Client: How does a small helical binder hold on to a surface where oily side chains lie among exposed backbone groups and charged residues? It has to cover the former without leaving the latter short of partners. My target is a BACON domain-containing protein from Parabacteroides, and my binder has 93 residues.

Target sequence: MADNMGGISNAWFIFSTKVERVVETELSASVILKSGNDWMQIKPGRYGATVKVDPQDSESGMLYNITVTIQIPKQNLDNDGIEYCKRLNRLTAVMKYQNYNGDIFVLGSPRFPLRCRFEIFHPSSPGGFSGYKLTVTGKQLSPQLLLS

Starting binder: SEMKEKKKKLDKALDEYLDENPEVKKRFDEVTVSFFKFLLQVILEMAMDEDYEFDDEDDEFDKLLNELKKNPDEIFEDDEKLKEFVDKFVKLQ

Folding the sequences together gives this model.
């Protein structure tokens, strides 16, 4: 078996207002950006990012709860980053991510935008993780679909 | 696109800044530098978006953002001003 369960090699974000539409089929999605726009890329460390897509029954059918966490550890920062958190918490996004097998998946859409939260994480114990943490959350009617 | 070109210039300017300042470069690993590039691109997107207004102009972050909103072509057309902008960004970190 390929070693594909452990991580995300790349993630890309775009503000949801810069996306014209996301077109879904049963198995795939394509993302059409408004003219003049481009993705913003982040490359997490080998184990620095997770994607969780949890199905939940609802009155309207299946709903998928999305949680993405991206951690940038080992920072010697002079600033706590609170100013960035204020600005990022106001923004919504569409994202795509690539696993270590090279598959690229889409999360979010203009109809179901993702919310981003940026924070600086300080562990309660020595030797724990510290650094930046970007948390992306949302709900949508489909699971993560392959980028087509 | 014009935005894509500006993002490339920011990425290059940060790399050049770190190369010119090895003591600063040693503080940040490759993952952190990638995140700083991402943050610079977010700042550019926010500055160029006419729908986003920030009222707290005494904030160092808002000053940086407002600098881009006021003089984007001037900053990106002058290598010295671009380096100065990146220096201000790095010093906020």
């Amino acid at each position: 078996m390929a070693d594909n369960m452990g991580g995300i090699s790349n993630a890309w974000f775009i503000f949801s207002t810069k996306v014209e539409r996301v077109v879904e089929t049963e198995l795939s999605a394509s993302v059409i950006l408004k003219s003049g726009n481009d993705w913003m890329q982040i490359k997490p460390g080998r184990y620095g990012a997770t994607v969780k897509v949890d199905p939940q029954d609802s009155e309207s059918g299946m709903l998928y709860n999305i949680t993405v966490t991206i951690q940038i550890p080992k920072q010697n920062l002079d600033n706590d980053g609170i100013e960035y958190c204020k600005r990022l918490n106001r923004l919504t996004a569409v994202m795509k991510y690539q696993n270590y097998n090279g598959d690229i998946f889409v999360l979010g859409s203009p109809r179901f935008p993702l919310r981003c939260r940026f924070e600086i994480f300080h562990p309660s114990s020595p030797g724990g993780f510290s650094g930046y943490k970007l948390t992306v959350t949302g709900k949508q009617l489909s699971p993560q679909l392959l980028l087509s | 696109s014009e935005m894509k070109e500006k993002k490339k210039k920011l990425d290059k300017a940060l790399d050049e800044y770190l190369d010119e300042n090895p003591e600063v470069k040693k503080r940040f690993d490759e993952v952190t530098v990638s995140f700083f590039k991402f943050l610079l691109q977010v700042i550019l997107e926010m500055a160029m978006d006419e729908d986003y207004e920030f009222d707290d102009e005494d904030d160092e972050f808002d000053k940086l953002l407002n600098e881009l909103k006021k003089n984007p072509d001037e900053i990106f057309e002058d290598d010295e001003k671009l380096k100065e902008f990146v220096d201000k960004f790095v010093k906020l970190q």

Consultant: The binder lays its third helix across the target's hydrophobic F13, F15, M40, I42 and I72. Its first helix meets the target loop around D38, and its fourth lies against the target's Y84 and R87. All structures and binding outcomes here are computed, not measured.

Client: The first step is S34→W. What does the serine do, and can tryptophan stand in?

Consultant: S34, in the third helix, hydrogen-bonds to the backbone of target K43. The replacement is predicted to be very harmful. No reliable bound arrangement emerges, probably because tryptophan removes the hydroxyl and puts a bulky ring where the helix runs close to the target. The starting design remains our reference, the best so far, on which each step builds.

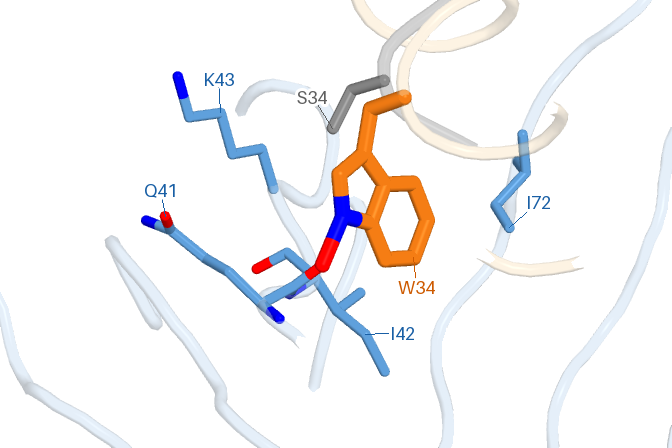
S34→W near target Q41, I42, K43 and I72, with the old side chain gray, the new one orange and target residues blue. Each close-up shows one of several predicted models, with close polar atoms joined by dashes; the description keeps to bonds found in a majority of the models.

Client: What about E2→Y?

Consultant: E2 sits early in the binder's first helix and has no consistent contact with the target. Computed binding goes up, and this becomes the reference. The tyrosine finds no lasting partner either, although binder V31 now touches target G45. The contacts don't really explain the gain.

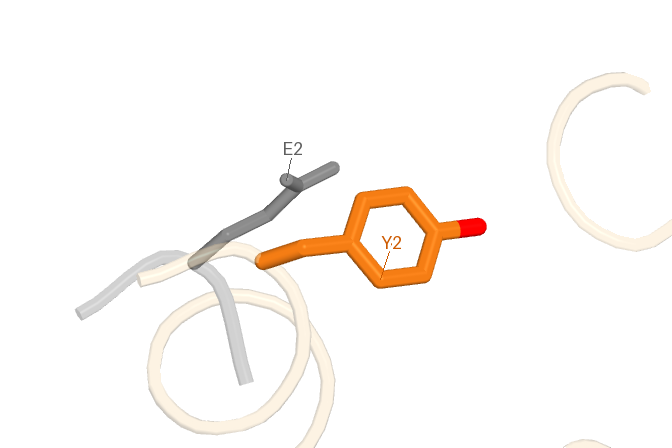
E2→Y, with no target residue close enough to be drawn.

Client: With that tyrosine kept, how does L39→N fare?

Consultant: L39, on the third helix, rests against target Y84. Predicted binding is sharply reduced, so leucine stays. The variant cannot be placed on the target with confidence. A likely reason is that asparagine offers less nonpolar surface, and its amide is costly to bury without hydrogen-bond partners.

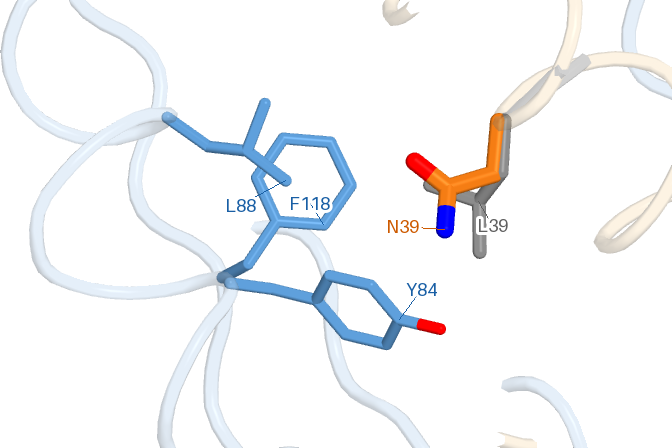
L39→N laid onto the reference pose, beside target Y84, L88 and F118.

Client: And F35→A?

Consultant: F35 reaches from the third helix to target I42, I72, F118 and Y132. The replacement is predicted to be helpful and is carried forward. Alanine touches target I72 and P73, and the binder shifts. Its F28 meets target Q75, its V31 meets P73, and its K7 bonds to the backbone of W39. In exchange, binder T32 loses a hydrogen bond to target P73, and binder M46 leaves F15 and L91. The smaller side chain may let the helix settle in a better overall position.

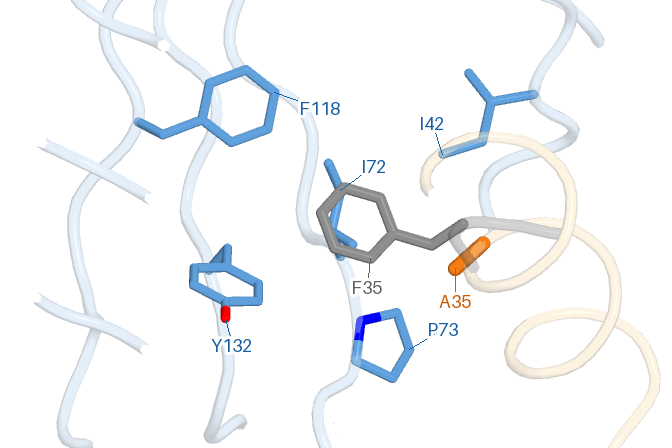
F35→A among target I42, I72, P73, F118 and Y132.

Client: What happens with K7→L + F38→D?

Consultant: K7, in the first helix, hydrogen-bonds to the backbone of target D38 and W39. F38, in the third, nestles among target F13, M40, Q41, I42, I72 and L134. Computed binding goes down steeply, and neither replacement is kept. There is no dependable complex to inspect. Burying a carboxylate among hydrophobic residues should be costly, and leucine cannot make lysine's side-chain bonds, but this step doesn't separate the two effects.

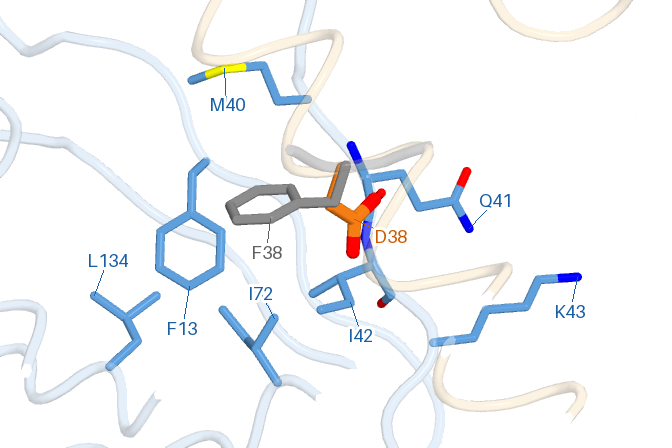
F38→D laid onto the reference pose, among target F13, M40, I42, I72 and L134.

Client: Back at binder position 35, what does A35→I do?

Consultant: The alanine lies against target I72 and P73. Isoleucine is predicted to be strongly harmful, so the reference stands. The binder no longer finds a convincing position. Isoleucine branches right beside the backbone, which may crowd a spot that suits a methyl group.

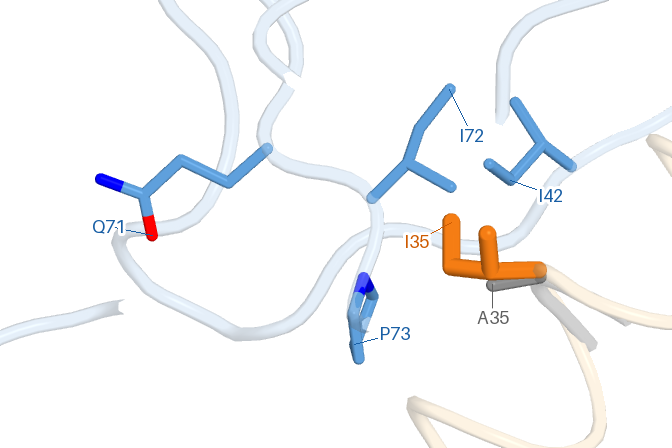
A35→I overlaid on the reference pose, near target I42, Q71, I72 and P73.

Client: How about V31→D, one helical turn earlier?

Consultant: V31 sits against target loop residues P44, G45 and P73. Predicted binding is greatly reduced, and valine is retained. The modelled complex is too uncertain to read, but proline and glycine offer little to compensate a charge, so aspartate would presumably shed water for little return.

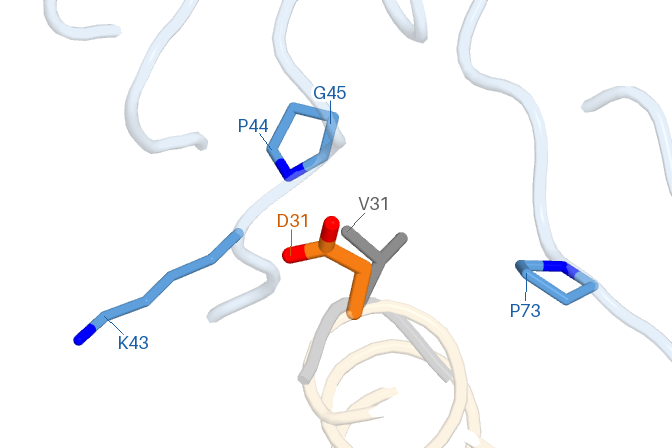
V31→D overlaid on the reference pose, facing target K43, P44, G45 and P73.

Client: What comes of S1→Q + K4→L?

Consultant: At the binder's N-terminus, S1 touches target G36, while K4 in the first helix leans on target D38. The pair is predicted to be very harmful and is dropped. Glutamine only grazes G36, while leucine spreads over target G36, N37 and D38. Binder K7 loses its bond to W39, and binder V31 and A35 both leave P73. Losing a positive charge beside D38 may matter, though either replacement could be responsible.

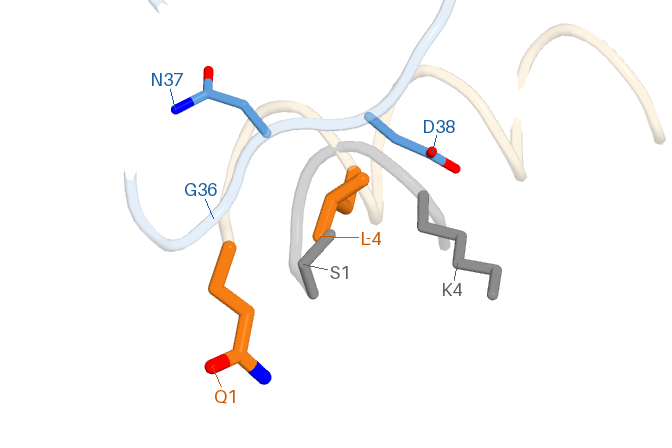
S1→Q + K4→L beside target G36, N37 and D38.

Client: And Q41→I in the binder?

Consultant: This third-helix glutamine lies on target M40 and hydrogen-bonds to the backbone of the target's own Q41. Computed binding goes down a long way, leaving the reference as it is. No trustworthy placement results. Isoleucine might suit methionine, but it cannot supply the hydrogen bond, and its branched shape may fit poorly.

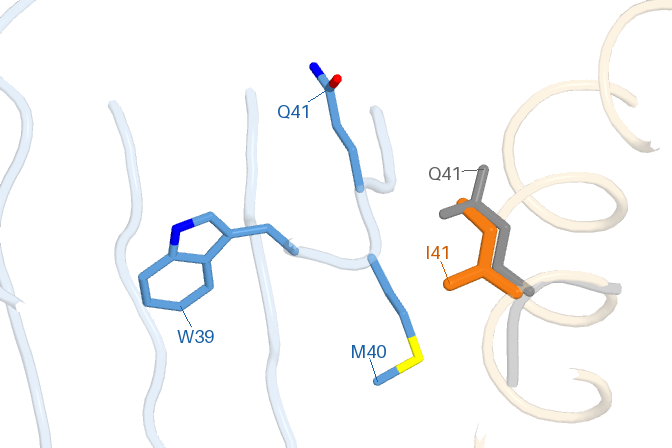
Binder Q41→I laid onto the reference pose, near target W39, M40 and Q41.

Client: What does V31→L give?

Consultant: The valine, again, covers target P44, G45 and P73. Predicted binding is reduced, though less than with aspartate, and valine stays. Leucine keeps only G45, and binder A35 loses touch with target I72. This suggests that the position needs a compact shape as well as nonpolar character.

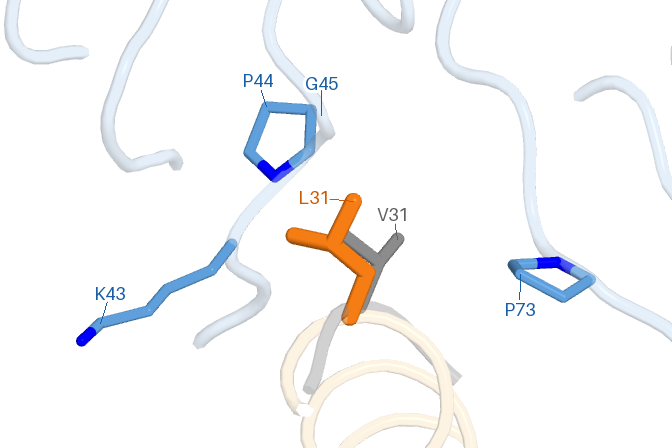
V31→L next to target K43, P44, G45 and P73.

Client: How does K7→W fare?

Consultant: K7 is the binder's link to the backbone of target D38 and W39. Tryptophan is predicted to be highly harmful and is not adopted. It makes no persistent contact with the target. Elsewhere, binder F54 replaces binder Y52 against target R87, and binder L39 leaves target Y132. Lysine's flexible chain and terminal amine probably reach backbone carbonyls that a rigid ring cannot.

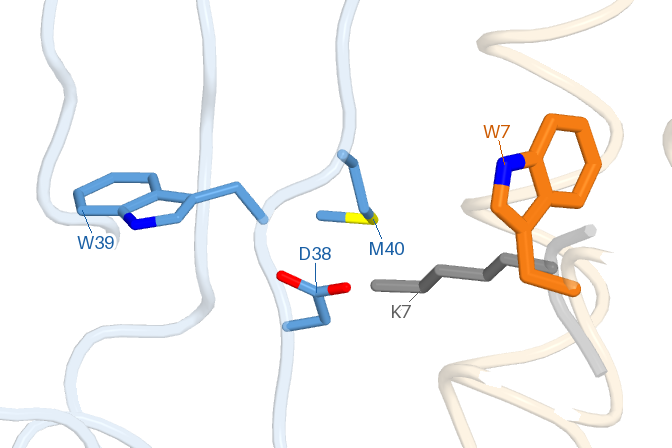
K7→W by target D38, W39 and M40.

Client: What about F36→Y + E45→Y?

Consultant: Both are on the third helix, where F36 touches target Q75 and E45 rests on target F15 and M40. Predicted binding is improved, and both enter the reference. Y36 only brushes target P73, K74 and Q75. Y45 lies against target I14, F15, K18, N37 and M40 and hydrogen-bonds to the backbone of D38. Binder M46 regains target F15 and L91 while leaving L88, and binder Y52 also reaches F15. Binder K7 gives up its bond to D38, and A35 eases off P73.

The contacts point to Y45, whose ring can cover nonpolar surface while its hydroxyl reaches a polar edge. That is an inference, since neither replacement appears alone.

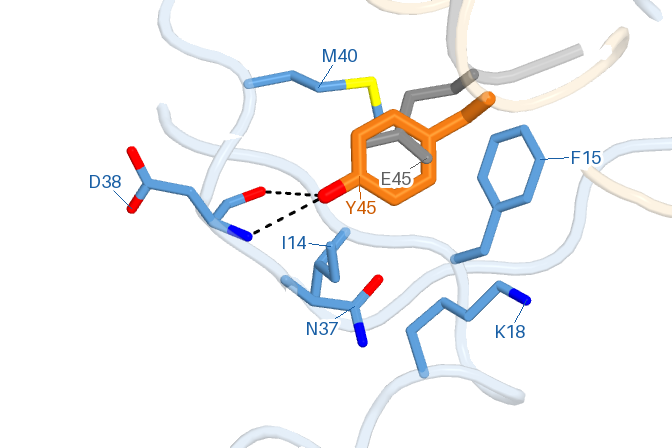
E45→Y among target I14, F15, K18, N37, D38 and M40.

Client: And F38→L?

Consultant: In this reference, binder F38 is surrounded by target F13, M40, Q41, I42 and L134. Computed binding goes down sharply, so phenylalanine remains. The variant has no well-defined bound position. Leucine is hydrophobic too, so this patch seems to need the size or flat face of the ring, which aspartate also lacks.

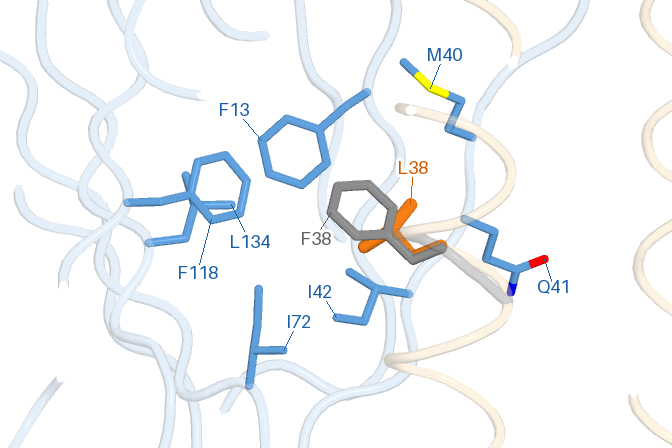
F38→L overlaid on the reference pose, among target F13, M40, I42, I72, F118 and L134.

Client: What happens with A35→Y?

Consultant: The binder's alanine now just skims target I42, I72 and P73. Tyrosine is predicted to be very harmful, and alanine is kept. The ring reaches target I72, F118 and Y132, much as the original phenylalanine does. Binder L39 and F61 pick up target Y84 and E83, respectively, but binder T32, M46 and Y52 lose P73, L91 and F15. Alanine outperforms phenylalanine, isoleucine and tyrosine here, which suggests that bulk disturbs the seating of the helix.

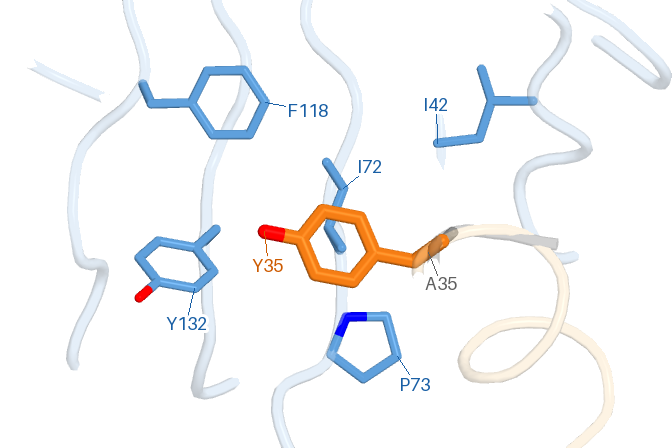
A35→Y near target I42, I72, P73, F118 and Y132.

Client: How about K4→H?

Consultant: Binder K4 lies against target D38. The replacement is predicted to be harmless, with binding about unchanged, and the reference keeps lysine. Histidine holds the contact and adds a hydrogen bond to D38, perhaps merely making up for lysine's charge attraction.

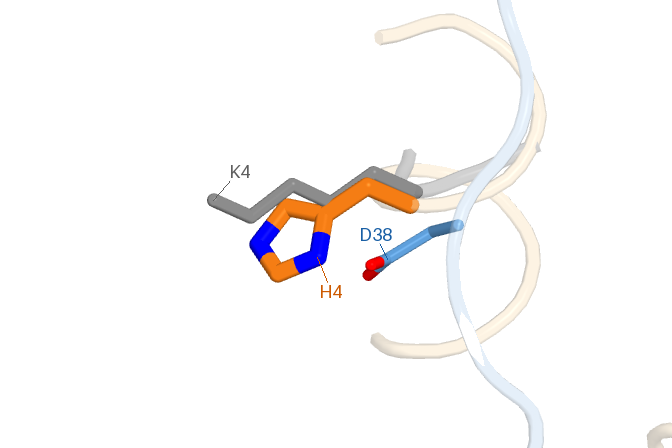
K4→H beside target D38.

Client: Which design comes out best overall?

Consultant: The one carrying E2→Y + F35→A + F36→Y + E45→Y, whose predicted binding is greatly improved over the start.

Its sequence: SYMKEKKKKLDKALDEYLDENPEVKKRFDEVTVSAYKFLLQVILYMAMDEDYEFDDEDDEFDKLLNELKKNPDEIFEDDEKLKEFVDKFVKLQ

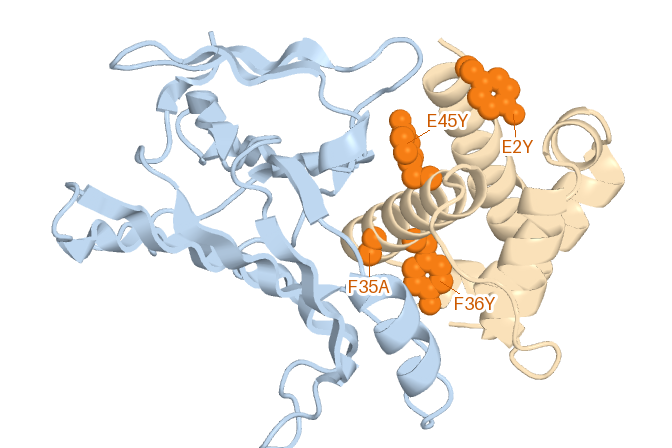
The whole final complex, with the target pale blue, the binder pale orange and the side chains that differ from the start as orange spheres.

Client: So what does this target want from a binder?

Consultant: The predictions favor a closely seated third helix, with phenylalanine at 38 against target F13, M40 and I42, compact valine at 31 against the prolines, nonpolar leucine at 39 and small alanine at 35. They also favor tyrosine at 45 over target F15 and M40, at least alongside tyrosine at 36. Tyrosine at 2 helps for no evident reason.

Around that core, they favor keeping the binder's polar K7, S34 and Q41, all able to hydrogen-bond to target backbone, while position 4 accepts lysine or histidine. In the final model, binder F61 also lies on target Y84 and R87, and binder D59 and D62 form salt bridges with R87, though no step tests these.

The predictions argue against charged or small polar groups at the hydrophobic contacts, bulk at 34 or 35, a longer side chain at 31, a smaller one at 38, and trading backbone hydrogen bonds for hydrophobic side chains.